Mutating a nanobody against an Aeromonas lytic transglycosylase

A loop tryptophan just past the end of a helix was the landmark of this site on the target, a lytic transglycosylase domain-containing protein from Aeromonas. The binder was a 116-residue nanobody. All structures and outcomes here came from computed predictions of the interface, and none was measured.

Target sequence: MKSVVALSVLLALSTSPITQGRDNSQAVQNSLVIDRCVELASVKFRIHSDLLRAILLTEGGGAGARNKNTSNGTYDYGHGQINDVNVPELESHGVTKDALRHDPCTNIGSAAWLLSKHLIRAGQWGVENPNPEKFWKAVGNYHSKTKKYNDIYQRKVWENLQIIQMARMTTQ

Starting nanobody: QVQLQESGGGLVQAGGSLRLSCVASGRYFSSLVMVWFRQAPGKERKFVAAIYKKGTTYAESVKGRFTISRDNAKNTVHLQMNSLKPEDTAVYYCHSAGGGTLFDYWGKGTQVTVSS

Predicted complex (target, then binder):
Amino acid sequence: MKSVVALSVLLALSTSPITQGRDNSQAVQNSLVIDRCVELASVKFRIHSDLLRAILLTEGGGAGARNKNTSNGTYDYGHGQINDVNVPELESHGVTKDALRHDPCTNIGSAAWLLSKHLIRAGQWGVENPNPEKFWKAVGNYHSKTKKYNDIYQRKVWENLQIIQMARMTTQ
Amino acid sequence: QVQLQESGGGLVQAGGSLRLSCVASGRYFSSLVMVWFRQAPGKERKFVAAIYKKGTTYAESVKGRFTISRDNAKNTVHLQMNSLKPEDTAVYYCHSAGGGTLFDYWGKGTQVTVSS
């Protein structure tokens, strides 16, 4: 069955953590922290938690991450890979750059805030029946307003959302 | 640290208008997400409208009738409510949200009652 072919996901889950008690314990604790931060941000900004997870998976960041954006020399920080251009506005909210880089809940809450402003500008925030084209363009604006890179990002987030939702189905 | 105070509610006949205001204390409110919610008796709190800078979003039930706006000089967000219907009867709450975990505040609400 196609949904059971998500066994490749189950294989990835079953191979590494079983044998490493201490490393497994830390990885489990880190995962629980991320899940709590996602749920808190989801409630605060009324963004579906799986959409937020899909964005974080697409960004591939983590606590302490500081990655150079080769196109303009700016840096992306933390789980949500939040760019330097957003730092001054976030600092006015009491979010320090250090906390943005190192604190998962501060970063994930700021990522959800960043997504919410794009959705509001597109008229798609919190609406019951969003327009798919406007909604996904706004999601792509999290990464880039440039059509080419926006389109690529939309696709990556959509694909990761499918992976997350399929994984949820197989664990029930 | 941030406090929100709604005003402008009251009793109005169907088809009438009201203008709600939400005054926010503190600095940098021009960069906050500001939201109006409403709650009818015994119902869940529901989204009405949101504003970030010049960008706005509306719930379908109020689109075309309500207008959210902000006055950054006065740290105030407004909700202009036109063509009011009895189903608009609710307590209206102002909400502000910034990045991170700290900036998440609610007002105490203002009652809007629309009679037929």
């Amino acid at each position: 069955m196609k949904s059971v072919v998500a066994l490749s996901v189950l294989l990835a889950l079953s191979t590494s953590p079983i044998t490493q008690g201490r490393d497994n314990s830390q990885a489990v604790q880190n995962s629980l922290v991320i899940d709590r931060c996602v749920e808190l941000a989801s409630v605060k900004f009324r963004i579906h938690s799986d959409l937020l997870r899909a964005i974080l998976l697409t960004e591939g960041g983590g606590a302490g991450a500081r990655n150079k954006n080769t196109s303009n020399g700016t840096y992306d920080y933390g789980h949500g890979q939040i760019n330097d251009v957003n730092v001054p506005e976030l600092e006015s909210h009491g979010v320090t750059k250090d906390a943005l880089r190192h604190d998962p809940c501060t970063n994930i809450g700021s990522a959800a805030w960043l997504l919410s402003k794009h959705l509001i500008r597109a008229g798609q925030w919190g609406v019951e029946n969003p327009n798919p084209e406007k909604f996904w363009k706004a999601v792509g604006n999290y990464h880039s307003k440039t059509k080419k890179y926006n389109d690529i990002y939309q696709r990556k987030v959509w694909e990761n959302l499918q992976i997350i939702q399929m994984a949820r189905m197989t664990t029930q | 640290q941030v406090q929100l105070q709604e005003s402008g509610g009251g009793l109005v006949q169907a088809g009438g208008s009201l203008r709600l205001s939400c005054v926010a204390s503190g600095r940098y409110f021009s960069s906050l997400v500001m939201v109006w919610f409403r709650q009818a008796p015994g119902k869940e709190r529901k989204f009405v409208a949101a504003i970030y800078k010049k960008g706005t979003t509306y719930a379908e039930s109020v689109k075309g009738r309500f207008t959210i706006s902000r006055d950054n000089a006065k740290n105030t967000v407004h909700l202009q409510m036109n063509s009011l219907k009895p189903e608009d009867t609710a307590v209206y709450y102002c909400h502000s949200a910034g990045g991170g975990t700290l900036f998440d505040y609610w007002g105490k609400g203002t009652q809007v009652t629309v009679s037929s």

Numbering runs sequentially along each chain, with no antibody scheme. That tryptophan, target Trp125, initially lay against binder Val35, Phe47, Ala50 and Thr57. CDR2 covered target Ile120, CDR1 met target Glu89, Ser92 and His93, and CDR3 reached target Lys44. Every mutation was in the binder, and each variant was built on and compared with the best design so far, the incumbent.

So here's the deal with Tyr28Ser + Gly99Ala: it was predicted to bind better. Tyr28 had only rested against target Ser92, whereas serine also hydrogen-bonded to its backbone. Ala99 kept glycine's backbone bond to target His93 and added packing against target His93 and Trp113, its methyl plausibly filling a small gap. Either could have helped, and both were carried forward.

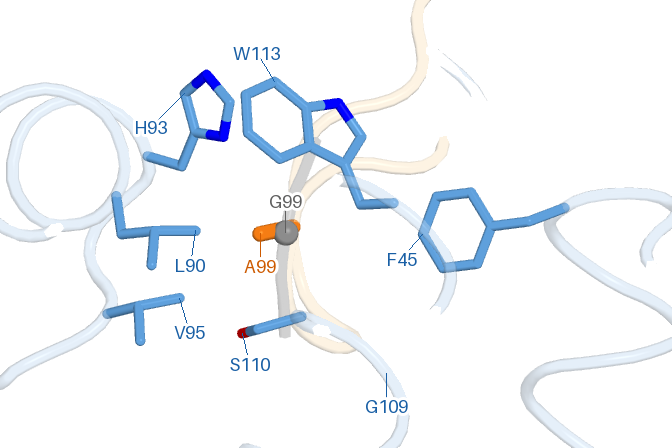
Gly99Ala, with the old residue gray, the new one orange, and target residues including His93 and Trp113 blue. Throughout, dashed lines are the polar contacts of just the one model drawn; the text follows the consensus of the predictions, so the two can differ.

With Thr57Val + Gly98Glu, predicted binding ranked far below the incumbent's. Valine packed along target Ile120 and Gly123 through Trp125 but, lacking a hydroxyl, lost threonine's hydrogen bond to the Ile120 backbone. Gly98 had only grazed the target in the incumbent, while Glu98 made a backbone bond to target Lys44 and leaned on target His93. Binder Lys53 even gained a salt bridge to target Glu89. The missing hydroxyl or the cost of burying a charge may have outweighed those gains.

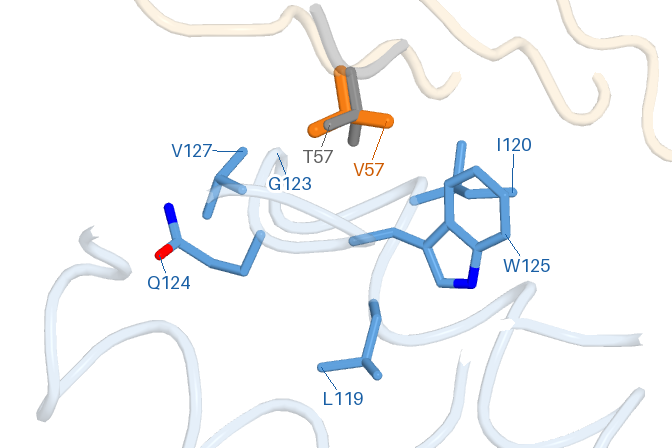
Thr57Val beside target Ile120, Gly123, Gln124 and Trp125.

On Ile51Gln + Gly55Glu, the prediction flagged a large affinity loss. Both original CDR2 residues had brushed target Ile120, and Gly55 also target Arg121. The variant could not be placed reliably, so its contacts were unknown. Position 51 usually faces a nanobody's core, where a polar glutamine might unsettle the loop.

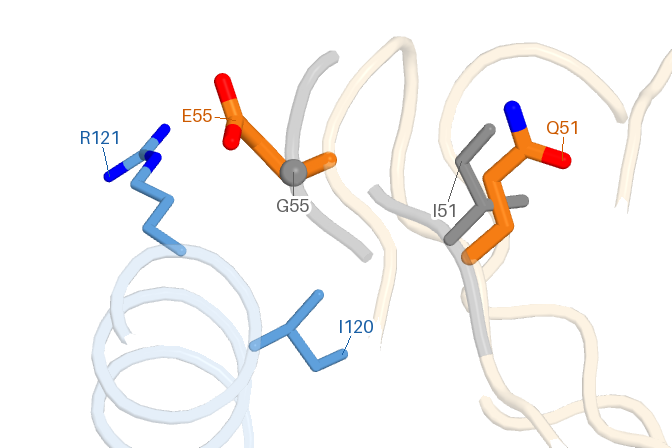
Ile51Gln + Gly55Glu with target Ile120 and Arg121.

In silico, the affinity of Ala50Tyr + Ala99Ile declined sharply relative to the incumbent. Ala50 had sat against target Ile120 and Trp125, and Ala99 against target His93 and Trp113. No dependable binding geometry emerged, but both replacements were much bulkier, so crowding at either spot was a reasonable guess.

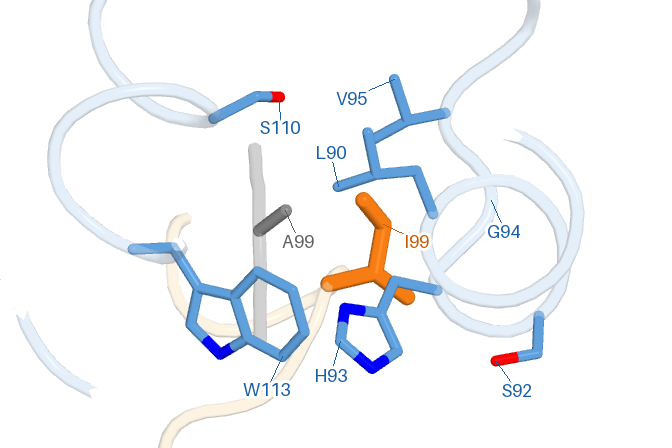
Ala99Ile overlaid on the earlier pose, near target His93 and Trp113.

The computed verdict on Ser31Glu + Ile51Ala was greatly reduced binding. Ser31 had hydrogen-bonded to target Ser92 and His93 while touching target Glu89, and Ile51 had hardly met the target. The new complex was too uncertain to read. Glutamate may have been repelled by Glu89, or alanine may have left CDR2 poorly supported.

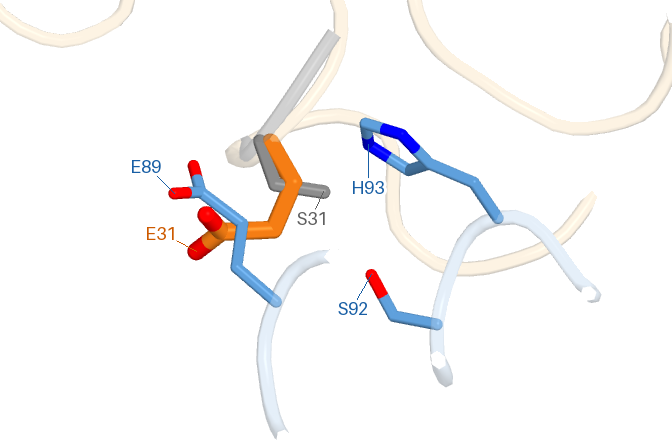
Ser31Glu overlaid on the earlier pose, with target Glu89, Ser92 and His93.

Here's the deal with Ser28Gly + Gly98Ala: modelled binding got worse. Ala98 turned glycine's glancing contacts into a backbone bond to target Lys44 and packing on target His93. Gly28, however, lost serine's hold on target Ser92, and binder Ser31 lost its bond to that residue too. A loosened CDR1 seemed the likelier cause.

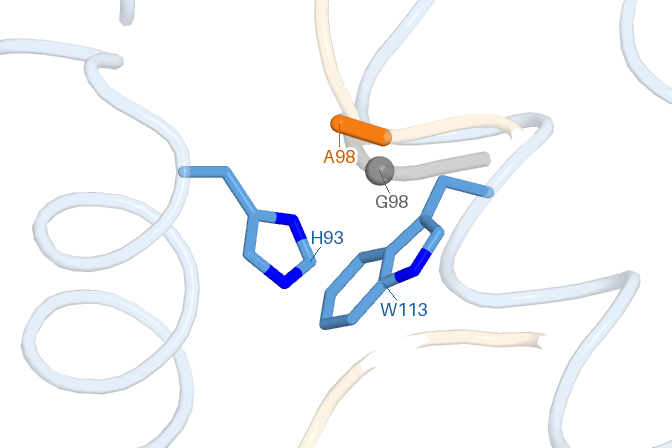
Gly98Ala next to target His93 and Trp113.

With Thr57Tyr + Ala97Tyr, the binder was expected to rank far below the incumbent. Thr57 had bonded to the backbone of target Ile120, and Ala97 had used its own backbone to bond to target Trp113. The variant had no trustworthy pose, perhaps because a large ring did not fit at one or both positions.

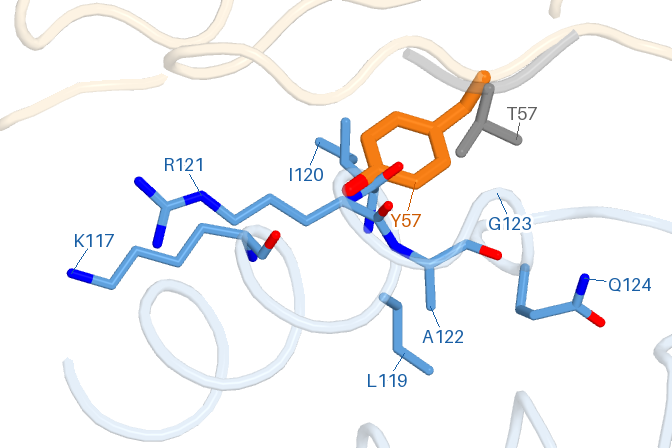
Thr57Tyr overlaid on the earlier pose, near target Ile120, Arg121 and Gly123.

On Ile51Thr + Tyr58Trp, the prediction flagged an affinity loss. Before and after, position 51 only skimmed target Ile120 and position 58 target Val127, so their contacts did not explain the result. Farther away, binder Ser31 lost its hydrogen bond to target Ser92, suggesting an indirect shift.

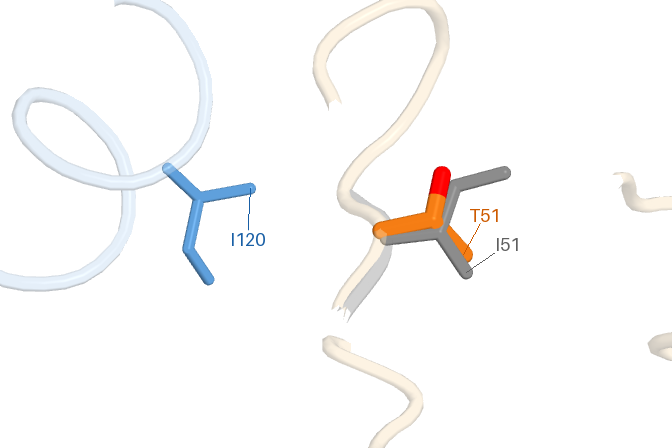
Ile51Thr with target Ile120.

In silico, Leu32Asp + Tyr52Trp fell far behind the incumbent in affinity. Leu32 had made only marginal contact with target His93, but Tyr52 had hydrogen-bonded to target Glu89 and lain against target Lys117, Ile120 and Arg121. The new contacts could not be established. Tryptophan is larger and lacks the hydroxyl, though putting a charge in place of leucine could also have been responsible.

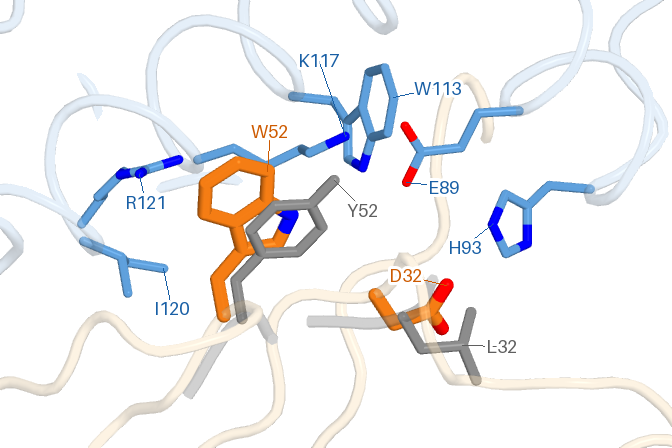
Leu32Asp + Tyr52Trp among target Glu89, His93, Lys117 and Ile120.

The computed verdict on Gly55Asp + Gly98Pro was improved binding. Both glycines had scarcely engaged the target. Asp55 packed against target Ile120 and Arg121 and formed a salt bridge with the arginine, which was no longer close to the like charge of binder Lys53 or packed against binder Tyr52. Pro98 made a backbone bond to target Lys44 and rested on target His93, while binder Ala97 gained contact with Lys44. Better charge pairing and a stiffer CDR3 were both plausible reasons, and this variant became the incumbent.

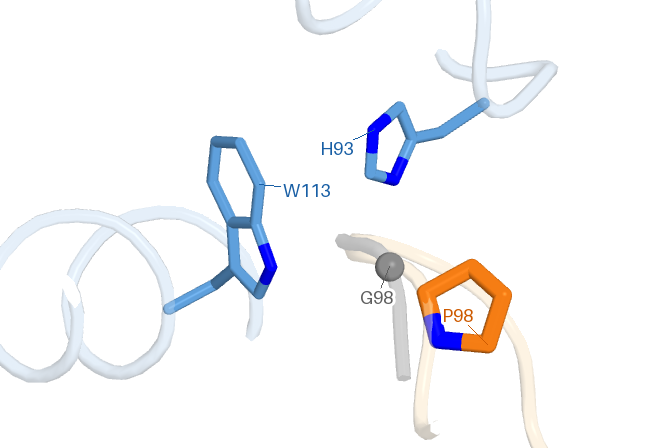
Gly98Pro beside target His93 and Trp113.

The deal with Ser28Asn + Tyr52His was much weaker predicted binding. Ser28 had bonded to the backbone of target Ser92. Tyr52 had bonded to target Glu89 and Lys117 and packed against target Trp113 and Ile120. No reliable pose was found. The shorter histidine may have failed to span those partners, although Asn28 could not be cleared of blame.

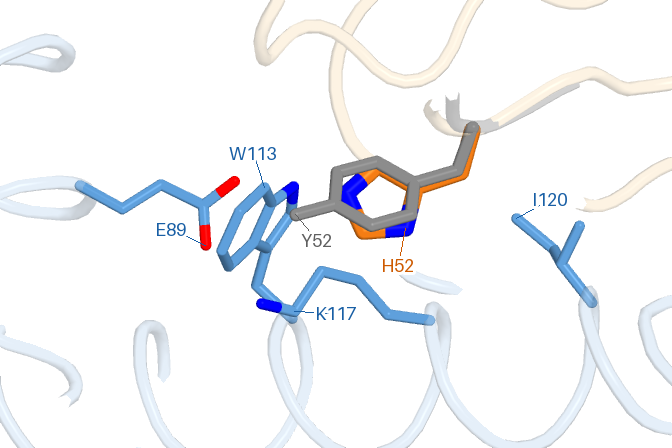
Tyr52His overlaid on the earlier pose, with target Glu89, Trp113, Lys117 and Ile120.

With Val33Ile + Thr57Ser, predicted binding ranked above the incumbent's. Ile33 kept valine's partners, target Trp113 and Ile120, and offered them one more carbon. Ser57 traded threonine's bond to the Ile120 backbone for bonds to the backbones of target Gly123 and Trp125, perhaps because dropping the methyl let the hydroxyl settle into the loop. Binder Leu102 gained contact with target Cys105, while binder Tyr52 lost its bond to target Lys117. Both mutations were kept, their separate shares unknown.

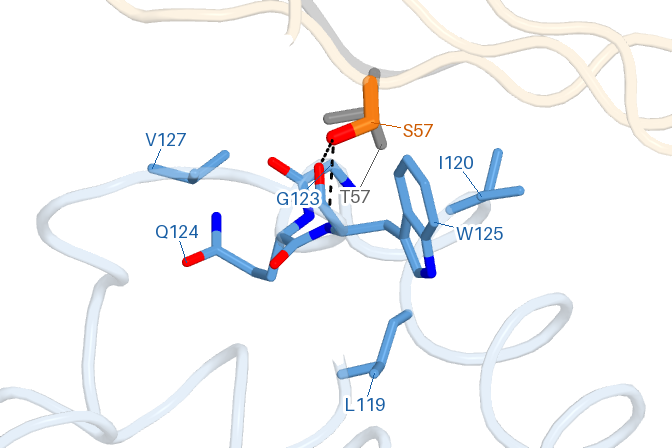
Thr57Ser beside target Ile120, Gly123 and Trp125.

On Pro98Val + Phe103Trp, the prediction flagged about the same affinity. Both positions kept their backbone bonds to target Lys44, and valine touched target His93 as proline had. Bonds made through the backbone may explain the tolerance. Binder Tyr52 lost contact with target Trp113, and binder Ala99 its bond to His93, at no evident net cost. The incumbent stayed.

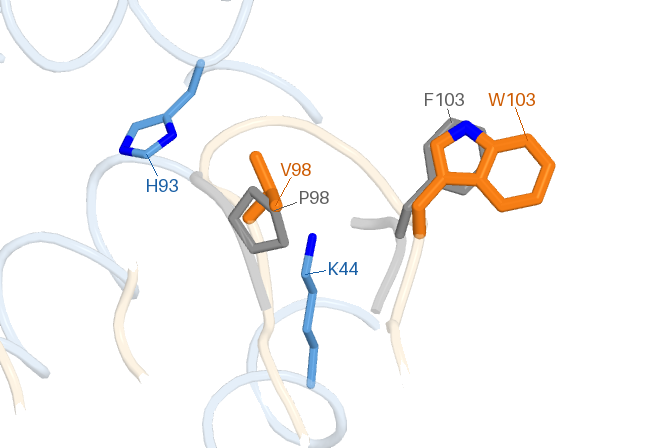
Pro98Val + Phe103Trp with target Lys44 and His93.

In silico, the affinity of Ser28Phe + Ser57Asn dropped far below the incumbent's. Phe28 still touched target Ser92 but lost serine's hydrogen bond. Asn57 kept the same packing partners and the bond to target Trp125, while its other bond moved from the backbone of target Gly123 to that of Gln124. The lost bond or the extra bulk may have mattered, but such modest changes did not fully explain the drop.

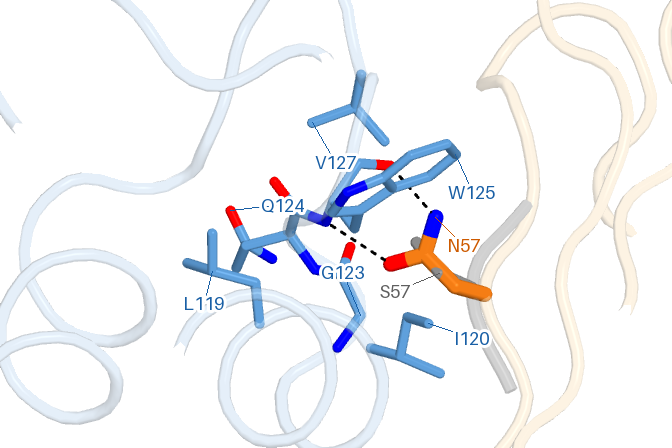
Ser57Asn near target Gly123, Gln124 and Trp125.

The computed verdict on Asp55Glu + Phe103Tyr was essentially unchanged binding. Glutamate lay against target Ile120 and Arg121 as aspartate had, suggesting either acid suited that spot and casting suspicion on Ile51Gln in the earlier pair with Gly55Glu. Tyr103 lost the backbone bond to target Lys44, while binder Ile33 picked up target Ser116. Neither mutation was kept.

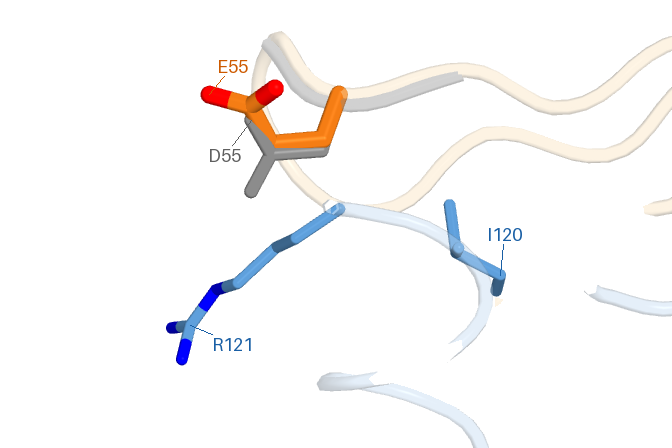
Asp55Glu with target Ile120 and Arg121.

The best design overall carried Tyr28Ser + Val33Ile + Gly55Asp + Thr57Ser + Gly98Pro + Gly99Ala. It was predicted to bind far better than the start, with a confidently modelled interface.

Final nanobody: QVQLQESGGGLVQAGGSLRLSCVASGRSFSSLIMVWFRQAPGKERKFVAAIYKKDTSYAESVKGRFTISRDNAKNTVHLQMNSLKPEDTAVYYCHSAPAGTLFDYWGKGTQVTVSS

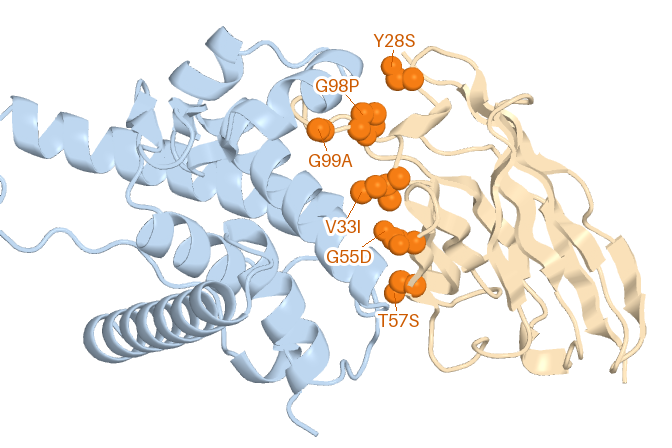
The whole final complex, with the target pale blue, the binder pale orange, and side chains that differ from the start as orange spheres.

Mutations always came in pairs, so advice on single positions is inference. The predictions favored a hydrophobic face of binder Ile33, Val35, Phe47 and Ala50 over target Trp113, Ile120 and Trp125, with binder Tyr52 reaching target Glu89. They favored small hydroxyl side chains at binder positions 28 and 31 by target Ser92 and at 57 by the target's tryptophan loop, plus an acid at 55 facing target Arg121. In CDR3, proline or valine at 98 and alanine at 99 suited target His93, while position 103 appeared to accept different aromatics. The changes to avoid, on these predictions, were bulk at binder positions 50, 57, 97 and 99, acids at 31, 32 and 98, and replacing Ser28, Tyr52 or even Ile51, which hardly touched the target.